The starting design is a nanobody set against a bacterial HicB-like antitoxin domain-containing protein, with all three CDRs and part of its framework resting mainly on the target's strands and loops. Every structure and binding effect described here is a prediction, and nothing has been measured.

The target sequence, possibly one domain of the protein, is: MLTIEDYEIVIVPSQEKVEHWLYVRFPDIPEILTGGSSIDEAIKNAKEAFDCHREALRKQGKELPEPKRTYALA

The starting nanobody, numbered sequentially rather than by an antibody scheme, is: EVQLLESGGGEVQPGGSLRLSCAASGFTGRIANMSWYRQAPGKQREWVSVIFSGGQTNYAESVKGRFTISRDNAKNTLYLQMSSLRAEDTAVYYCAAEEWFLDPDDPFDDYFIAYWGQGTLVTVKP

Predicted structure:
């Protein structure tokens, strides 16, 4: 069974000029995009978003996409 | 063309409530977040609240417990329910959004475009 530890996670700062926060996304699961005001909050929210998405897929009889290498090294 | 149109501002007594709305249209990418900012006369614009596309929310400390951000995805509309209003909440409230453009082959090539509404005035009487 696939878990959050099977996927790459990317944390990217927002481009908001007045308030900046960190976006979190999963390259292999583009449906998940969340964020936070600190690294700790961003990771907490990412875990919650992943668990919610997996449960939603389970209720639909769908599976998480297979993890794949996202980066092509030169 | 992306548009964010705020409404729901007005005058209210201290302790009162208002609900602000922001109708969003024209996005071609994904909306990564929607947020509320406010600017009181003579002061810098300050962040109030954010909702991310995954549903997670956060609030400025000054409004926690009094304001609630929400979004109706079917109507593409952002809300701010304000309660227990105080004189210091008097400001022009702005809706903002970040549109996300993903490169599936390079996660460092993602970019975001920020949009702002025109603002709606909230006045809490002294």
């Amino acid at each position: 069974m696939l878990t959050i530890e099977d996927y790459e996670i990317v944390i990217v700062p927002s481009q908001e000029k007045v308030e900046h926060w960190l976006y979190v996304r999963f390259p292999d699961i583009p449906e998940i995009l969340t964020g936070g005001s600190s690294i700790d909050e961003a990771i907490k929210n990412a875990k919650e978003a992943f668990d919610c998405h997996r449960e939603a897929l389970r209720k639909q009889g769908k599976e998480l996409p297979e993890p794949k290498r996202t980066y092509a090294l030169a | 063309e992306v548009q964010l149109l705020e409404s729901g501002g007005g005058e209210v007594q201290p302790g009162g409530s208002l609900r602000l709305s922001c109708a969003a249209s024209g996005f071609t990418g994904r909306i990564a977040n929607m947020s509320w900012y406010r600017q009181a006369p003579g002061k810098q614009r300050e962040w109030v609240s954010v909702i991310f596309s995954g549903g997670q929310t956060n609030y400025a400390e000054s409004v926690k417990g009094r304001f609630t951000i929400s979004r109706d995805n079917a109507k593409n509309t952002l809300y701010l329910q304000m309660s227990s209003l105080r004189a210091e909440d008097t400001a022009v409230y702005y809706c903002a959004a970040e549109e996300w453009f993903l490169d599936p082959d390079d996660p460092f090539d993602d970019y975001f475009i920020a949009y702002w509404g025109q603002g709606t005035l909230v006045t809490v009487k002294p």

The binder's Trp47, Val50 and Phe52 gather around target Trp21, while its Ala32, Asn33, Glu98 and Phe112 meet target Tyr23. CDR2 hydrogen-bonds to the backbone of target Leu33, and CDR3 reaches target Arg25. Each mutant alters the running best nanobody, initially this one.

What happens on changing Phe52 to Leu in CDR2, where the ring lies against target Trp21, Tyr23, Thr34 and Gly35?

The mutant is less likely to bind, by the model, and Phe52 stays. No reliable pose emerges, but leucine plausibly covers this patch less well than a broad, flat ring.

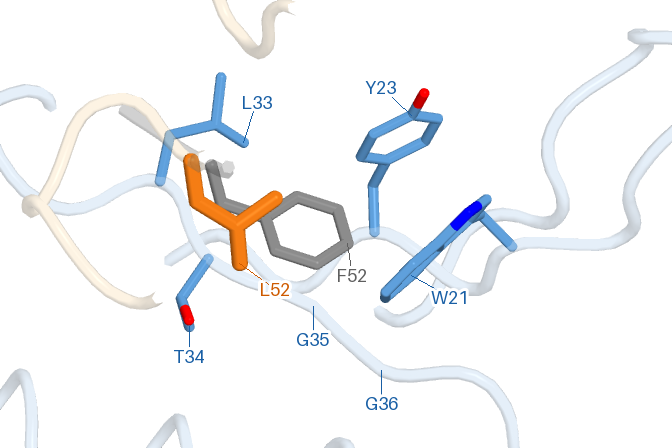
Phe52 to Leu is shown near target Trp21, Tyr23, Thr34 and Gly35, with the old side chain gray, the new one orange and target residues blue. Only one of the repeated predictions is pictured each time, with dashes for its possible hydrogen bonds; the text follows the consensus of the predictions, so the two can differ.

How does Ala32 to Gly fare, at a CDR1 position touching target Tyr23 and Leu33?

The model rates binding less likely, so alanine remains. The mutant's placement is uncertain; glycine may give up a small hydrophobic contact and loosen the loop.

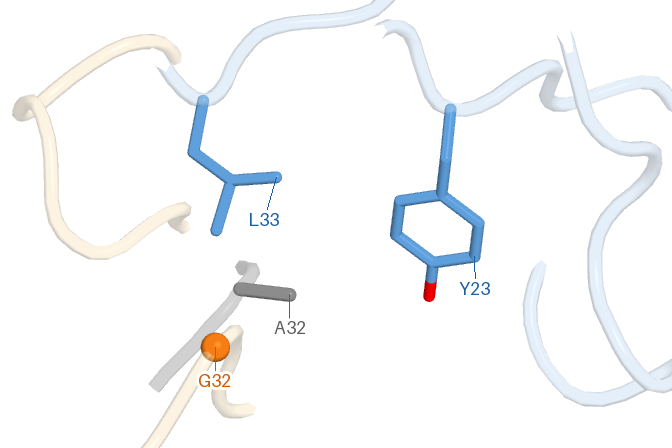
Ala32 to Gly appears beside target Tyr23 and Leu33.

In CDR3, Asp106 has no lasting target contact and Asp110 forms a salt bridge with target Arg25. What about Asp106 to Tyr with Asp110 to Lys?

This pair lowers the modelled chance of binding and is dropped. The pose is unresolved. Lysine facing arginine suggests repulsion, though neither mutation is tested alone.

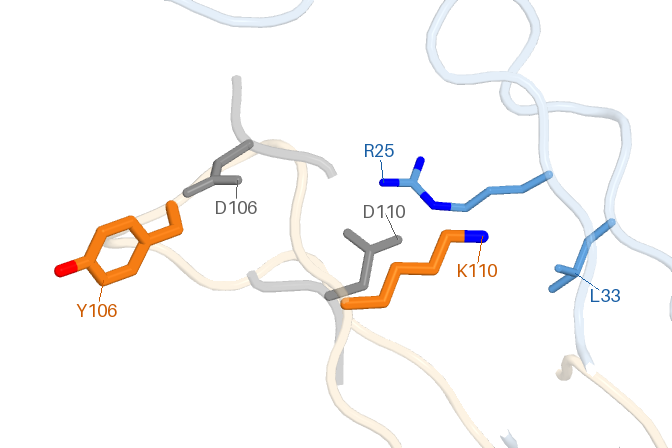
Asp106 to Tyr and Asp110 to Lys are laid onto the earlier pose, near target Arg25 and Leu33.

CDR1's Asn33 touches and hydrogen-bonds to target Tyr23, and CDR2's Ser53 bonds to the backbone of target Leu33. What follows from Asn33 to Ser with Ser53 to Tyr?

The mutant is more likely to bind, by the model, and becomes the running best. Ser33 keeps asparagine's contacts, Tyr53 trades the backbone bond for packing against target Leu33, and binder Glu98 now touches target Gln15. Covering leucine with a ring may help, but either mutation could be responsible.

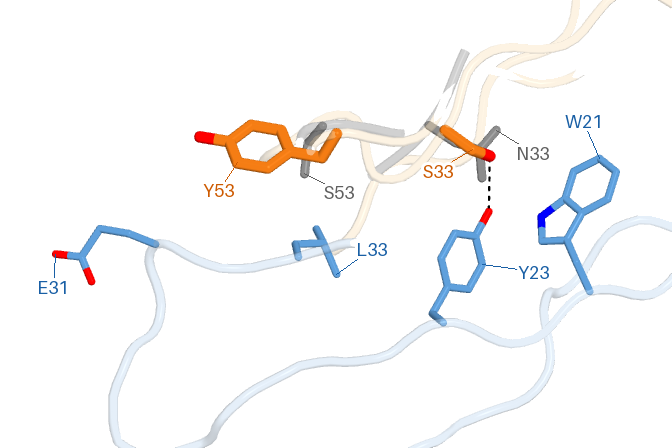
Asn33 to Ser and Ser53 to Tyr appear with target Trp21, Tyr23, Glu31 and Leu33.

CDR1's Ser35 rests against target Trp21, and CDR2's Gly54 bonds backbone to backbone with target Leu33. How do Ser35 to Asp and Gly54 to Ala perform together?

Binding becomes far more likely in the model, and both are carried forward. Asp35 forms a salt bridge with target Lys17 and a hydrogen bond to target Trp21. Ala54 preserves the backbone bond, while binder Glu98 and Phe112 lose touch with target Gln15. The new polar contacts are a plausible explanation, although alanine's share is unknown.

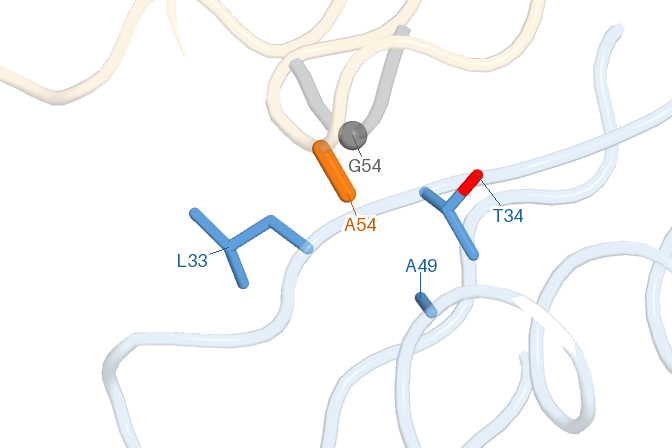
Gly54 to Ala is drawn with target Leu33, Thr34 and Ala49.

With Ala54 bonded to target Leu33 and Asp110 paired with target Arg25, what comes of Ala54 to Tyr plus Asp110 to Asn?

The model finds this mutant far less likely to bind, and it is set aside. It has no dependable pose. Tyrosine may crowd the closely paired backbones, and neutral asparagine cannot form the salt bridge.

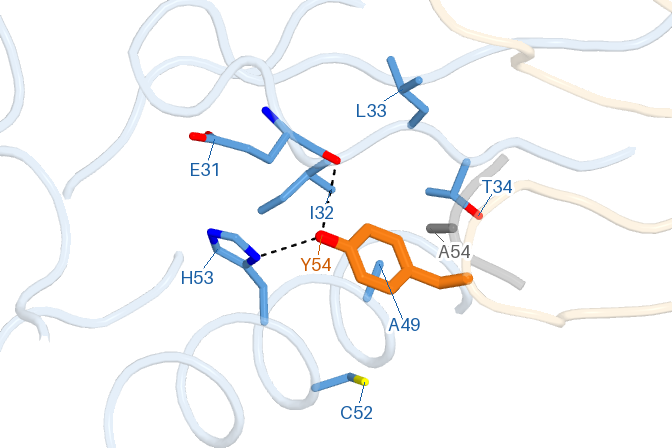
Ala54 to Tyr is shown among target Ile32, Leu33, Ala49 and His53.

What does Ala114 to Asp do in CDR3, where alanine touches target Glu16?

It makes binding less likely, by the model, so Ala114 stays. Asp114 contacts target Lys17 and bonds to its backbone, but also lies against target Glu16. Repulsion between the acids probably outweighs the added bond.

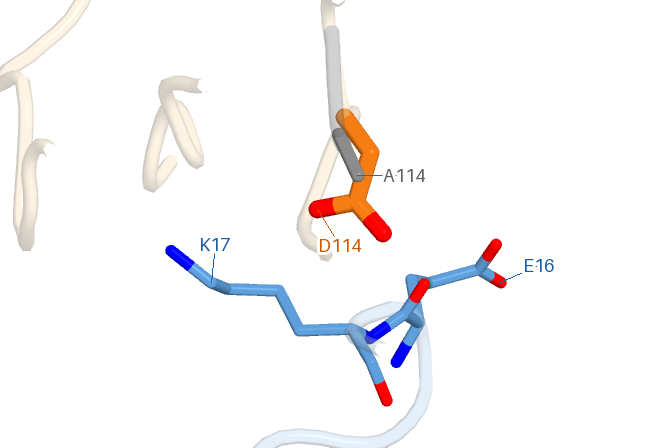
Ala114 to Asp appears beside target Glu16 and Lys17.

And Val50 to Trp, where CDR2's valine sits against target Trp21?

The predicted likelihood of binding falls sharply, and valine is retained. Trp50 touches target Trp21, Gly36 and Glu41, but binder Asp35 loses its hydrogen bond to that target tryptophan. The bulky ring seems to widen its own contact at a neighbour's expense.

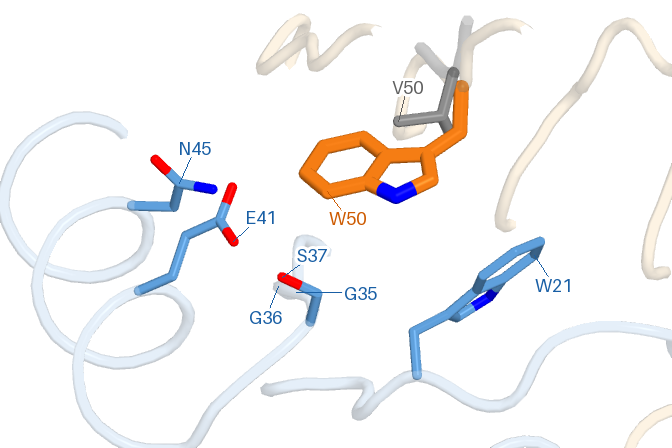
Val50 to Trp is drawn with target Trp21, Gly36 and Glu41.

Asp35 holds target Lys17 and Trp21, while CDR2's Gln56 bonds to target Thr34 and touches target Asn45. What results from Asp35 to Ser with Gln56 to Pro?

The mutant is far less likely to bind, by the model, and is discarded. Ser35 only grazes target Trp21, and Pro56 keeps the packing without the hydrogen bond. New contacts from binder Ala54, Asn58 and Glu98 to target Thr34, Ser37 and Gln15, respectively, apparently cannot replace the lost polar links.

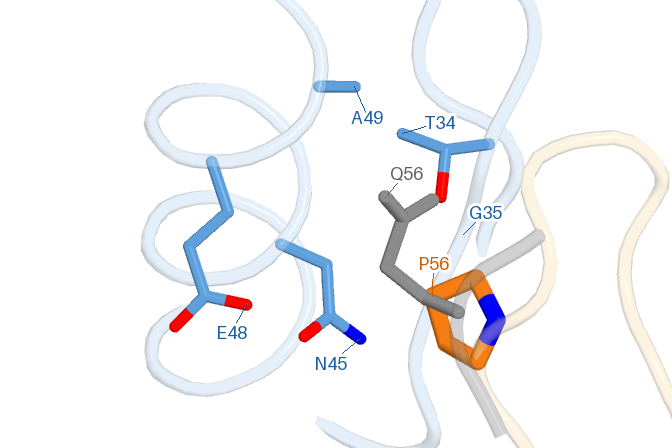
Gln56 to Pro appears near target Thr34, Asn45 and Ala49.

Phe52 spans target Trp21, Tyr23 and Thr34 through Gly36, while CDR3's Leu102 brushes target Arg25. What about Phe52 to Arg with Leu102 to Glu?

Modelled binding is far less likely, and neither is kept. No clear pose forms. Burying a charge in the ring's place may cost more than glutamate could gain near the target's arginine.

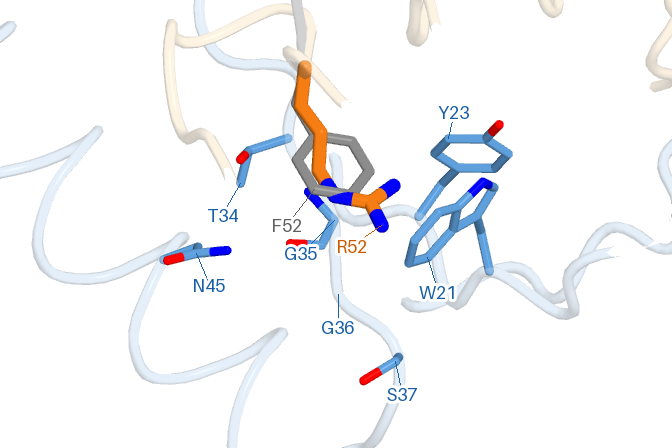
Phe52 to Arg is laid onto the earlier pose, near target Trp21, Tyr23 and Gly35.

Ser33 hydrogen-bonds to target Lys17 and Tyr23, and CDR3's Ala96 just reaches that lysine. How does Ser33 to Phe with Ala96 to Asp turn out?

By the model, it is far less likely to bind, so the running best stands. Phe33 lies against target Glu16, Trp21 and Tyr23 without serine's bonds, Asp96 sits close to the like charge of target Glu16, and binder Asp35 loses its bond to target Trp21. Lost bonds and repulsion may both contribute, despite added packing between binder Arg30 and target Pro30.

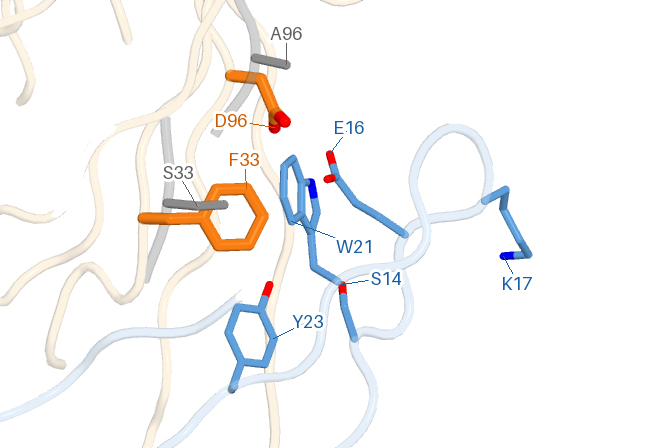
Ser33 to Phe and Ala96 to Asp appear with target Glu16, Lys17, Trp21 and Tyr23.

What does Asp35 to Pro do alone, given aspartate's links to target Lys17 and Trp21?

The model judges binding less likely, and Asp35 stays. Pro35 simply rests on target Trp21, while binder Phe112 regains contact with target Gln15. This supports a role for aspartate's salt bridge and hydrogen bond, though proline may also strain the backbone.

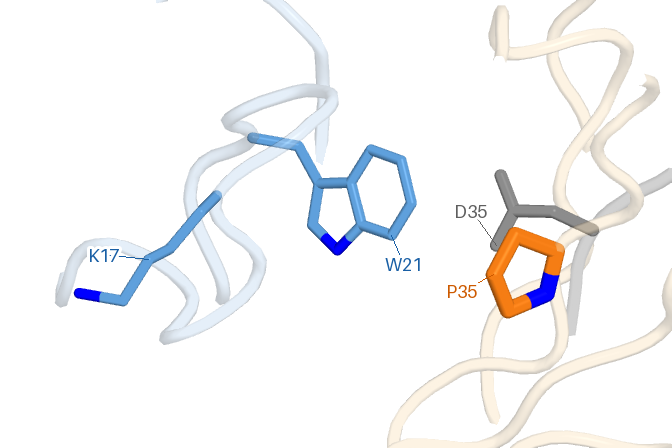
Asp35 to Pro is shown beside target Lys17 and Trp21.

In CDR3, Trp100 covers target Arg25 and Leu33, and Phe112 meets target Val12 and Tyr23. What follows from Trp100 to Glu with Phe112 to Lys?

The computed chance of binding drops steeply, and both rings are retained. The mutant cannot be placed reliably, but charged side chains are probably poor substitutes for aromatic packing at one or both sites.

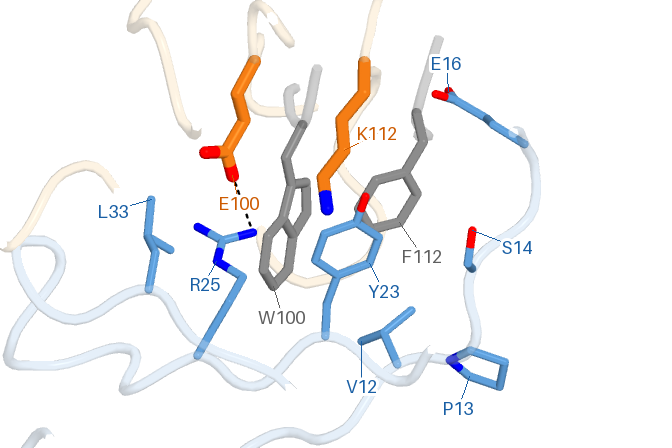
Trp100 to Glu and Phe112 to Lys appear with target Val12, Tyr23, Arg25 and Leu33.

How about Val50 to Tyr with Phe52 to Ser, changing neighbours that both touch target Trp21?

This mutant is far less likely to bind, by the model, and is left behind. Its geometry is uncertain. A ring at binder position 50 apparently cannot stand in for one at 52, and may itself crowd the site.

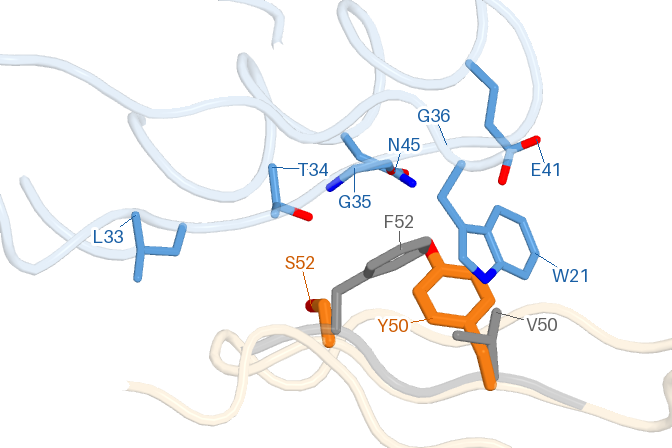
Val50 to Tyr and Phe52 to Ser are laid onto the earlier pose, near target Trp21, Gly35 and Glu41.

Ser33 bonds to target Lys17 and Tyr23, and Gln56 to target Thr34. What happens with Ser33 to Asn and Gln56 to Lys?

Binding is far less likely in the model, so neither is adopted. There is no trustworthy pose to explain why. Asparagine bonds to target Tyr23 in the starting design, so the cause may be the new lysine, or a poorer fit for asparagine beside binder Asp35.

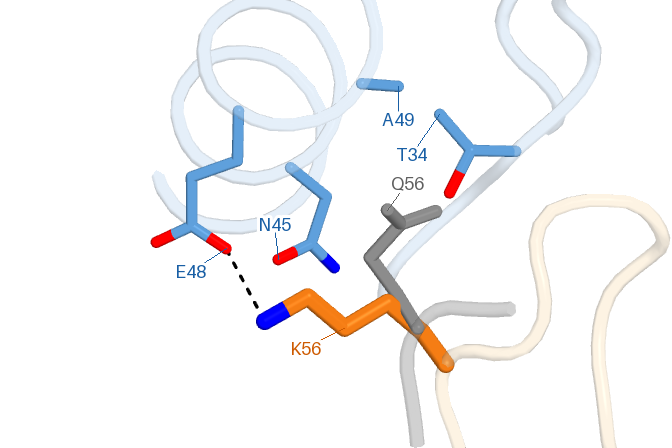
Gln56 to Lys is drawn with target Thr34, Asn45 and Glu48.

What of Ser33 to Gly with Phe52 to Ile, where both existing residues contact target Tyr23?

The model makes this pair far less likely to bind, leaving the running best unchanged. No settled pose appears, but glycine lacks serine's hydroxyl, and branched isoleucine may fit the ring's site poorly.

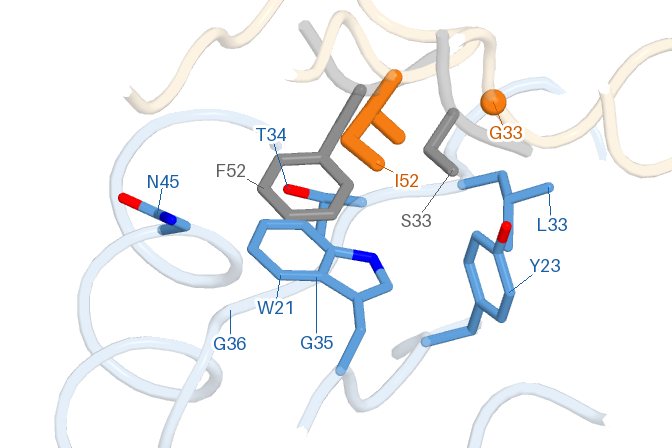
Ser33 to Gly and Phe52 to Ile appear near target Trp21, Tyr23 and Gly35.

Phe52 covers the patch around target Trp21, and CDR2's Asn58 hydrogen-bonds to target Glu41. How does Phe52 to Gly with Asn58 to His fare?

It is far less likely to bind, by the model, and is not kept. Its contacts are uncertain. Removing the ring probably leaves a gap, while histidine's effect cannot be separated out.

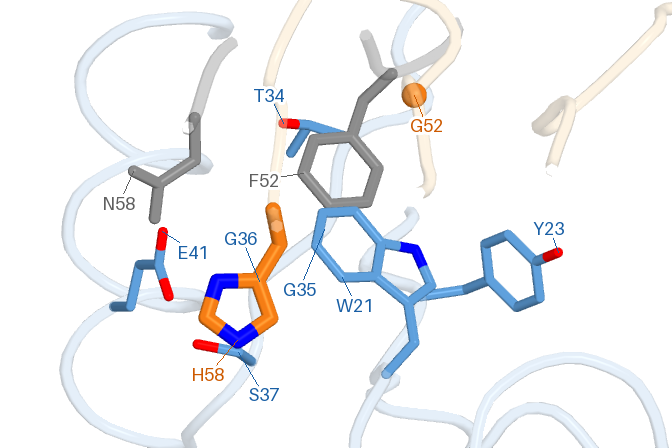
Phe52 to Gly and Asn58 to His are shown with target Trp21, Tyr23 and Glu41.

What does Trp100 to Tyr do, where tryptophan lies over target Arg25 and Leu33?

The model finds the mutant more likely to bind, making it the running best. Tyr100 keeps both contacts and adds a hydrogen bond to target Arg25. A ring with a hydroxyl seems to suit this meeting of nonpolar and charged side chains.

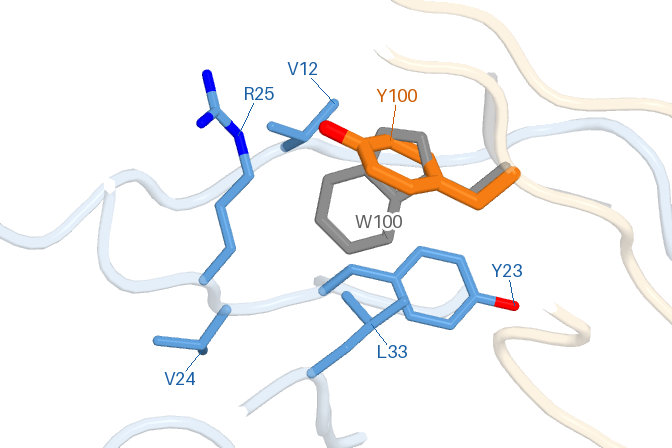
Trp100 to Tyr appears beside target Tyr23, Arg25 and Leu33.

What comes of Pro107 to Asn, at a CDR3 position that now has no persistent target contact?

Binding is about as likely as before, by the model, and proline stays. Asn107 finds no regular partner either, which probably explains the similar result.

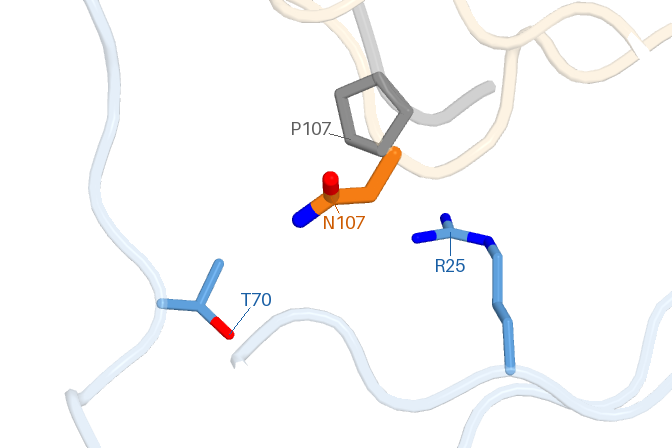
Pro107 to Asn is drawn with target Arg25 and Thr70.

Which design comes out best overall?

It carries Asn33 to Ser, Ser35 to Asp, Ser53 to Tyr, Gly54 to Ala and Trp100 to Tyr. By the model, it is far more likely to bind than the start, and its interface is predicted with confidence.

Its sequence is: EVQLLESGGGEVQPGGSLRLSCAASGFTGRIASMDWYRQAPGKQREWVSVIFYAGQTNYAESVKGRFTISRDNAKNTLYLQMSSLRAEDTAVYYCAAEEYFLDPDDPFDDYFIAYWGQGTLVTVKP

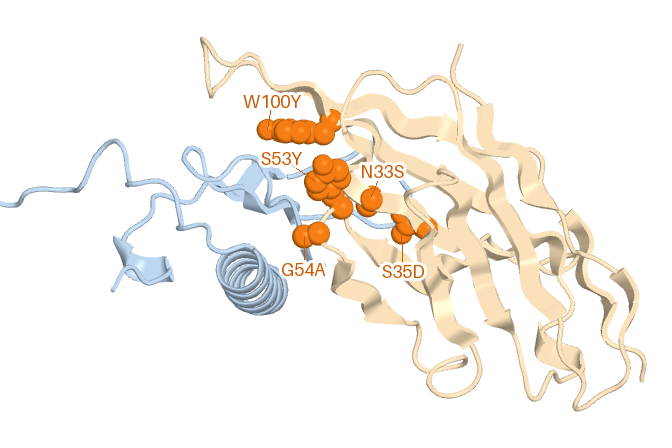
The final complex shows the target in pale blue and the binder in pale orange, with side chains that differ from the start as orange spheres.

What does this target want from a binder?

The predictions favor aromatic packing around target Trp21, Tyr23 and Leu33. On the binder, that means Phe52, for which even leucine falls short, and Tyr100, which also bonds to target Arg25. The binder's Tyr53 and Phe112 fit this pattern, though their evidence comes from paired mutations.

They also favor well-matched polar groups: Asp35 toward target Lys17 and Trp21 and, less directly tested, Ser33 toward target Lys17 and Tyr23, Gln56 toward target Thr34, and Asp110 toward target Arg25. Compact nonpolar side chains appear to suit binder positions 32, 50, 54 and 114. The predictions argue against large rings at binder positions 33, 50 and 54, charges in place of the interface aromatics, and extra acids near target Glu16.